The target was a NUDIX domain-containing protein from Halobacterium, possibly a single domain of it.

Target sequence: MDDYALVLNVDAAVVRGDDYLVVKRSSEEEHAAGTLSFPGRKVDSDALGDAIRETARREDHDEVGVETGVVEYVTGSPFTANESTECLNVVVHCEYESGEPEVREPEEVADVFWLGYDELADHKDVPEQVREYADAVEASR

Starting nanobody, numbered sequentially along the chain: QVQLQESGGGLVQAGGSLRLSCAVSGITASTLFMYWYRQAPGKQRELVAIIIPDDIILYADSAKGRFTISRDNTKNTVYLQMDNLKPEDTAVYYCNAEGGIDEYWGQGTQVTVSS

In silico complex, binder last:
Amino acid sequence: MDDYALVLNVDAAVVRGDDYLVVKRSSEEEHAAGTLSFPGRKVDSDALGDAIRETARREDHDEVGVETGVVEYVTGSPFTANESTECLNVVVHCEYESGEPEVREPEEVADVFWLGYDELADHKDVPEQVREYADAVEASR
Amino acid sequence: QVQLQESGGGLVQAGGSLRLSCAVSGITASTLFMYWYRQAPGKQRELVAIIIPDDIILYADSAKGRFTISRDNTKNTVYLQMDNLKPEDTAVYYCNAEGGIDEYWGQGTQVTVSS
């Protein structure tokens, strides 16, 4: 019946000084094309321990090519998908350590760059939910 | 030093209840992502429940409706209340925590459900 018991997604707000690492979603995406967001991915259903931190660090490396150290919880957004699937989106603050941001998954990501908080908060391509997440991260710092 | 210590396991008849405890020392549990996992003989360890800061909770389908995770911040302890237990719930149950740059595991506590 159900293959997985839950869906857990991690959005990684990678911060370097006053700047946030943002990705621009590919024009080939069916949803959210052209919008700016944080790197993010679903936690694998067979993850064992360190699930949230390791997912964030792996996504930062695999999607955009940066290495991060400390990962701290910022906020969570529970929701129900497809009428019955309980899901949780966890936003974490990741401290940038090294790497030059680059697009590693061009089918999903059109661009990656650093953006200061003030620009992010006012940007026309940043969805309201992402803006709310950025506000939460900024307040936690 | 951070330590997680499980307790509350044991033998129980099908339909019964147990409450597992994970006592946390050396760090404040409310700042951590806290998990219960279980591992039945011959099977892979599987996630049962998550409680994260802000007491947001998510359950695996196998636990939903029968198990309840909770946190008591005055005792720095996370609980797993297991009701209407079935033989297939027989497993070693592990408490796991992550936060900052570290992860922690307890030693496990055996739950055995007889028919």

Every structure and effect described here was predicted, and none was measured.

Round 1 made the swap I57->T in the binder's CDR2, where isoleucine had no lasting contact with the target. The predicted effect was positive, and T57 was carried forward. Threonine made no lasting contact either. Binder I52 newly packed against target L88, so any benefit was probably indirect.

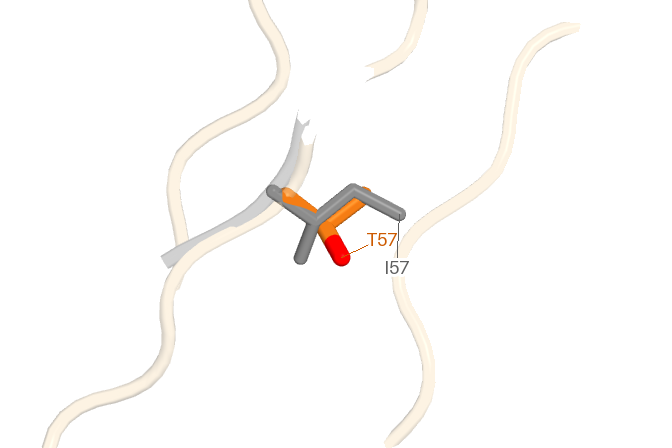
The site of I57->T, with the old side chain in gray and the new in orange; target residues, blue in these close-ups, are too distant to appear. In every panel, a dashed line is a polar contact in that particular model; the text follows the consensus of the predictions, so the two can differ.

Round 2 tried D54->T in CDR2. The aspartate had packed against and hydrogen-bonded to Y73, on a target strand. This swap was expected to hurt badly and was dropped. The variant had no reliable binding pose, perhaps because threonine's branched, neutral side chain could not reproduce the carboxylate's bond to the tyrosine.

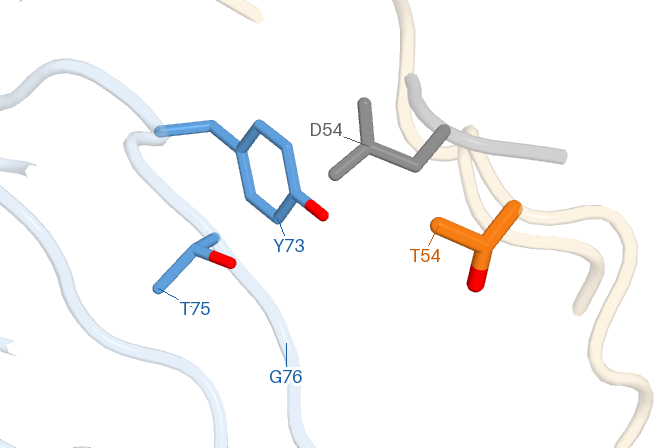
D54->T beside target Y73, T75 and G76.

In round 3, I50->D replaced a CDR2 residue that only grazed target L8. The predicted effect was strongly negative, so I50 stayed. No dependable pose emerged. Losing so light a contact hardly explained this, but placing a charge beside a hydrophobic patch may have been costly.

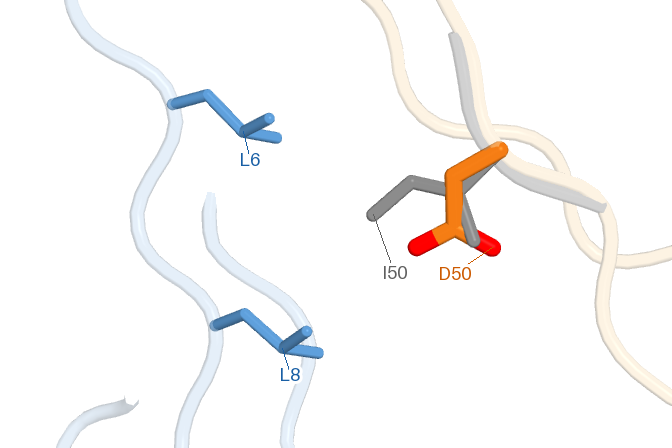
I50->D overlaid on the earlier design's pose, near target L6 and L8.

Round 4 paired F33->Y in CDR1 with E98->H in CDR3. F33 had rested against target I52, Y73 and V90. E98 had packed along target D50, A51 and I52 and hydrogen-bonded to the backbone of the helix residues A51, I52 and R53, despite the like charge of D50. Together the swaps were expected to hurt greatly, and neither was kept. The pose became uncertain. A hydroxyl may have suited the hydrophobic site poorly, or histidine may have failed to replace the carboxylate at the start of the helix.

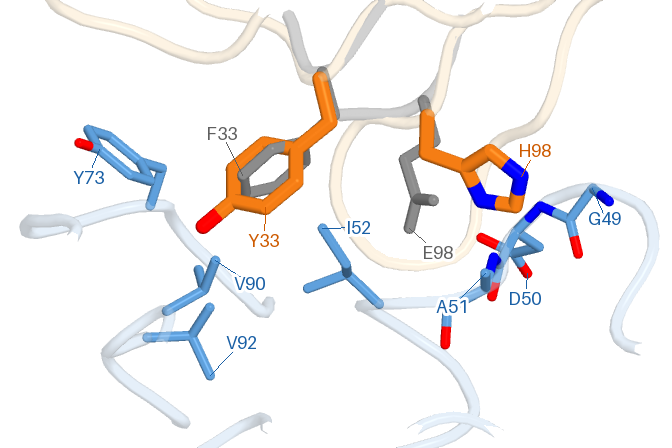
F33->Y and E98->H overlaid on the earlier pose, with target residues including D50, I52, Y73 and V90.

Round 5 tested L58->Q, at a CDR2 leucine lying against target L6, E86 and C87. The predicted effect was negative by a wide margin, and the swap was discarded. The binder could not be placed with confidence, which suggested that a polar amide was a poor substitute for leucine's nonpolar packing.

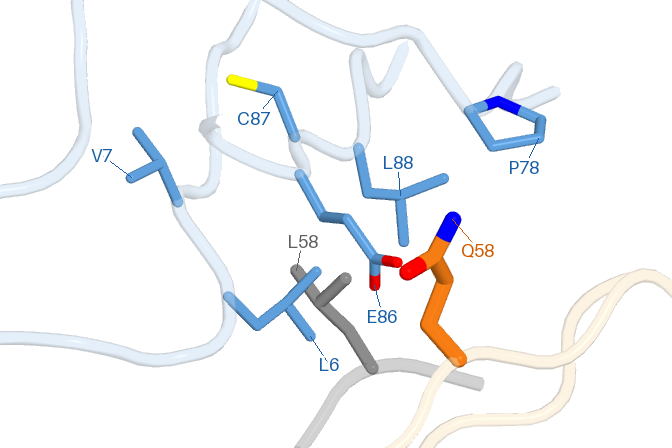
L58->Q among target L6, V7, P78, E86, C87 and L88.

Round 6 combined D54->Y and E98->Y, replacing the carboxylates bonded to target Y73 and to the helix backbone. The pair was expected to hurt severely and was set aside. Again there was no trustworthy pose. Lost hydrogen bonds or added bulk at either site could have been responsible.

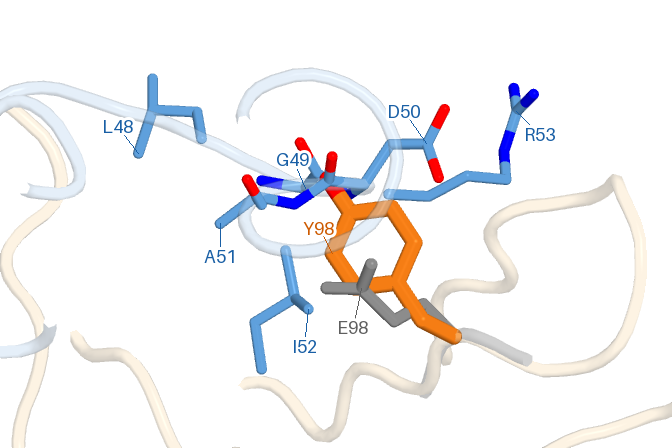
E98->Y overlaid on the earlier pose, beside target L48 through R53.

Round 7 brought G100->P and E103->D into CDR3. G100 had brushed target R53 and V71, while E103 had packed on the target's G49 and D50 and bonded to the D50 backbone. These swaps were expected to help, and both entered the best design so far. P100 formed a main-chain hydrogen bond with target V71. D103 kept the glutamate's contacts, although its charge sat near that of D50. Proline may have steadied the loop, but the two contributions could not be separated.

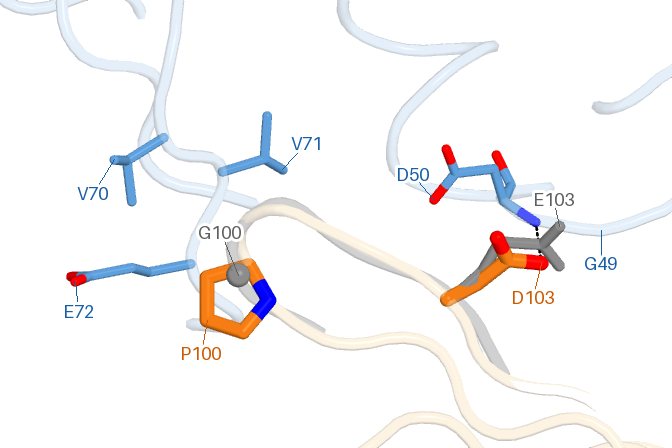
G100->P and E103->D with target G49, D50, V70, V71 and E72.

In round 8, P100->Y and D103->E changed the residues bonded to the backbones of target V71 and D50, respectively. The predicted effect was negative, so P100 and D103 remained. Y100 packed against target E72 but lacked the V71 bond, E103 made the same contacts as aspartate, and binder E98 gained packing on target R53. The lost main-chain bond was a plausible cause, though neither swap was tested alone.

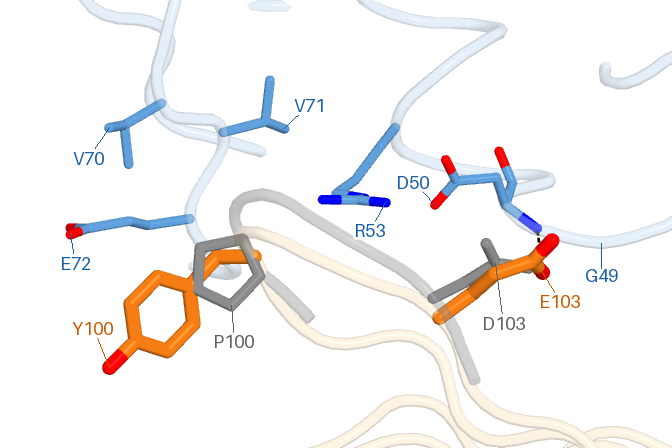
P100->Y and D103->E near target G49, D50, R53, V71 and E72.

Round 9 made the swap L58->I, where leucine now touched target L6, L8, E86 and C87. It was expected to hurt and was not retained. Isoleucine kept L6 and C87 and reached L88, but lost L8 and E86. Since the two side chains are similarly hydrophobic, shape seemed to matter here as well as chemistry.

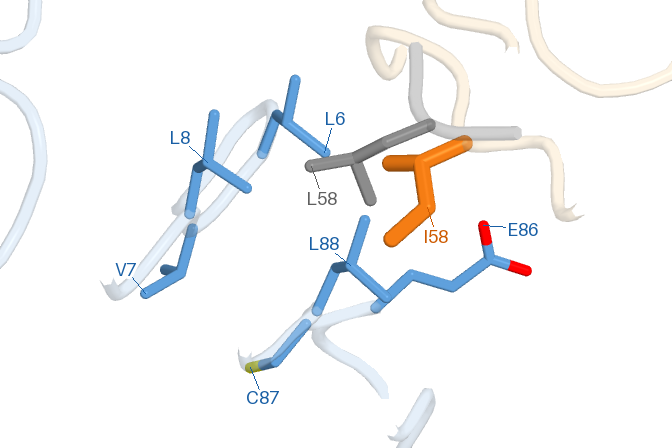
L58->I with target L6, V7, L8, E86, C87 and L88.

Round 10 joined F33->H to I56->L. F33 had packed against target I52, Y73 and V90, and I56, in CDR2, against target G76, P78 and L88. A large negative effect was predicted, and the pair was dropped. No convincing pose was found. Putting a polar ring into a hydrophobic site was the more drastic change, but this round alone could not assign the cause.

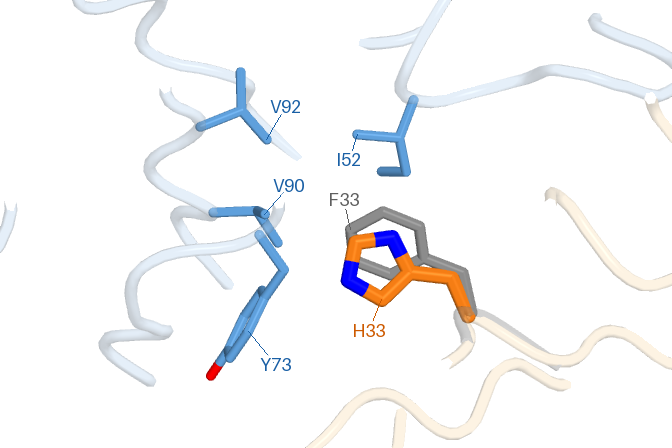
F33->H overlaid on the earlier pose, facing target I52, Y73, V90 and V92.

Round 11 tried D55->G at a CDR2 position without persistent target contact. The predicted effect was essentially neutral, and D55 stayed. Glycine also made no persistent contact, consistent with a side chain that contributed little to the interface.

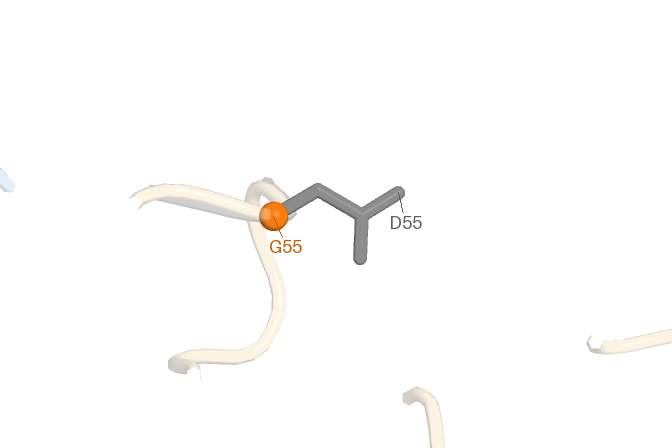
D55->G, with no target residue near enough to be drawn.

Round 12 coupled F33->A, at the ring touching target I52, Y73 and V90, with G99->K, at a CDR3 glycine that skimmed target R53. The combination was expected to hurt considerably, so both were abandoned. The model gave no reliable pose. Alanine may have left a cavity, while lysine could have crowded or repelled the arginine.

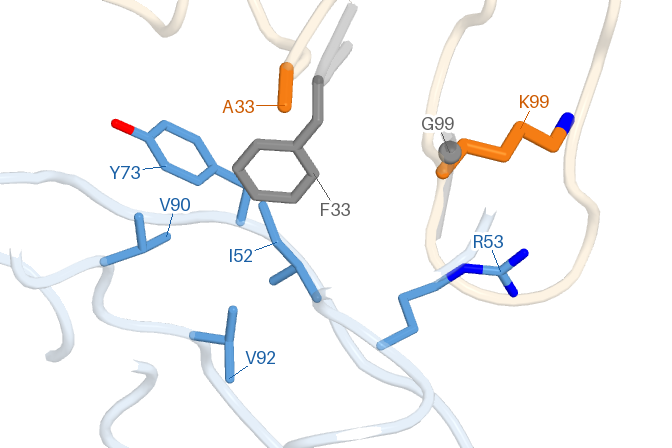
F33->A and G99->K with target I52, R53, Y73, V90 and V92.

In round 13, the CDR3 swaps were I101->V and D103->P. The backbone of I101 had hydrogen-bonded to target R53, and D103 had packed on target G49 and D50 and bonded to the D50 backbone. The predicted effect was negative, leaving the best design so far unchanged. V101 only grazed D50, and P103 kept just the G49 contact. Binder L58 gained packing on target L88, and binder E98 gained packing and a backbone bond with target R53. These gains apparently did not make up for the losses, of which proline's missing bond to D50 may have been important.

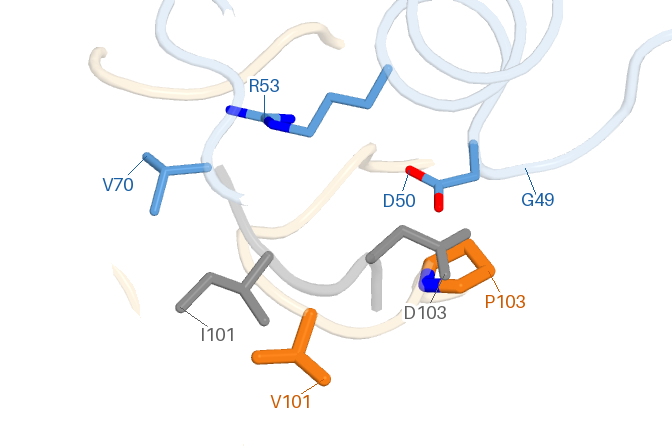
I101->V and D103->P near target G49, D50, R53 and V70.

Round 14 paired I56->L with D102->G. I56 had lain against target G76, P78 and L88, while D102, in CDR3, had only lightly touched target R53. The swaps were expected to help, and both were carried forward. L56 kept the same partners, and G102 brushed target D50 and R53. Binder L58 gained packing on target V7 and L88, and framework residue A60 on target A5, although binder I101 lost its backbone bond to R53. The binder may have settled more snugly on its CDR2 side, with neither swap clearly responsible. Leucine's acceptance here also pointed toward F33->H as the problem in round 10.

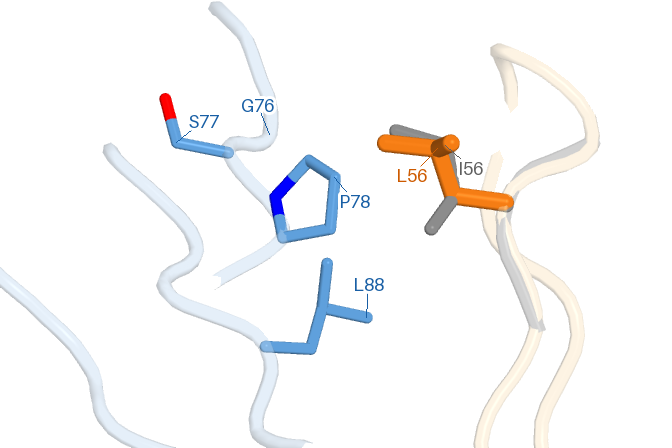
I56->L beside target G76, S77, P78 and L88.

Round 15 combined D54->K and Y59->L in CDR2. D54 had packed against and bonded to target Y73, and Y59 had made glancing contact with target A5 and L6. A negative effect was predicted, and neither swap was kept. K54 had no stable contact, and L59 only grazed L6. Binder F33 and E98 gained packing on target R53, with E98 also forming a salt bridge to it. However, the binder's A60 lost target A5, P100 lost its V71 bond, and the D103 backbone lost its bond to D50. Removing the Y73 hydrogen bond probably contributed.

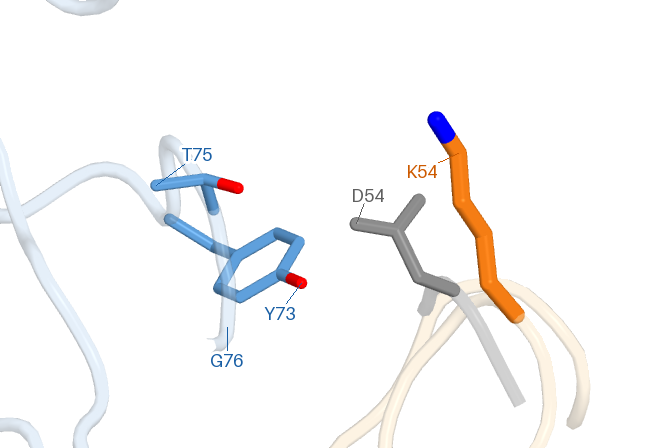
D54->K beside target Y73, T75 and G76.

The best design overall came from round 14 and carried I56->L, I57->T, G100->P, D102->G and E103->D. Its modelled interface was confident, and it was predicted to be far better than the starting nanobody.

Final sequence: QVQLQESGGGLVQAGGSLRLSCAVSGITASTLFMYWYRQAPGKQRELVAIIIPDDLTLYADSAKGRFTISRDNTKNTVYLQMDNLKPEDTAVYYCNAEGPIGDYWGQGTQVTVSS

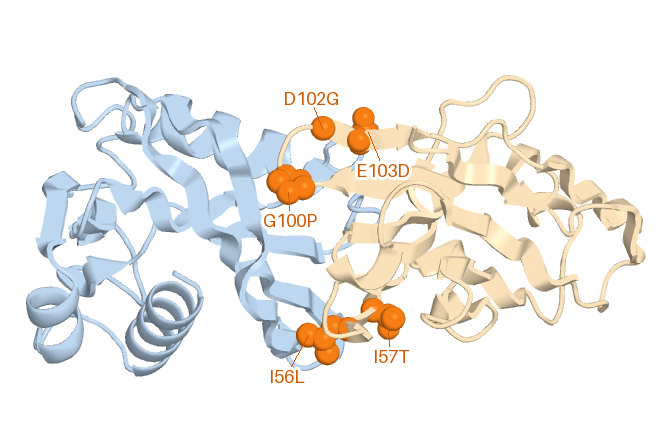
The final complex, with the target in pale blue, the binder in pale orange and the side chains that differ from the start as orange spheres.

The predictions favored nonpolar side chains of the right shape against the target's strands. Binder F33 covered target I52, Y73 and V90, and binder L58 covered target L6, V7, L8, C87 and L88. Leucine at 58 outperformed both glutamine and isoleucine, while every variant replacing F33 fared much worse, though each carried another swap. Binder L56 extended this surface to target G76 and P78. The framework, left unchanged, added Y37 and R45 against target L48, L47 against target L6, and W105 against target G49.

Around this packing, the predictions favored well-placed hydrogen bonds: binder D54 to target Y73, E98 to the helix backbone at A51 through R53, D103 to the D50 backbone, and the P100 main chain to V71. The acids at 98 and 103 were tolerated even beside target D50. Threonine at 57 and, as part of a pair, glycine at 102 were favored despite little direct contact. The changes to avoid, by these predictions, were a charge at binder position 50, a polar or beta-branched residue at 58 and loss of the aspartate at 54. On the weaker evidence of paired swaps, so were replacing F33 or E98, lysine at 99, tyrosine at 100 and proline at 103.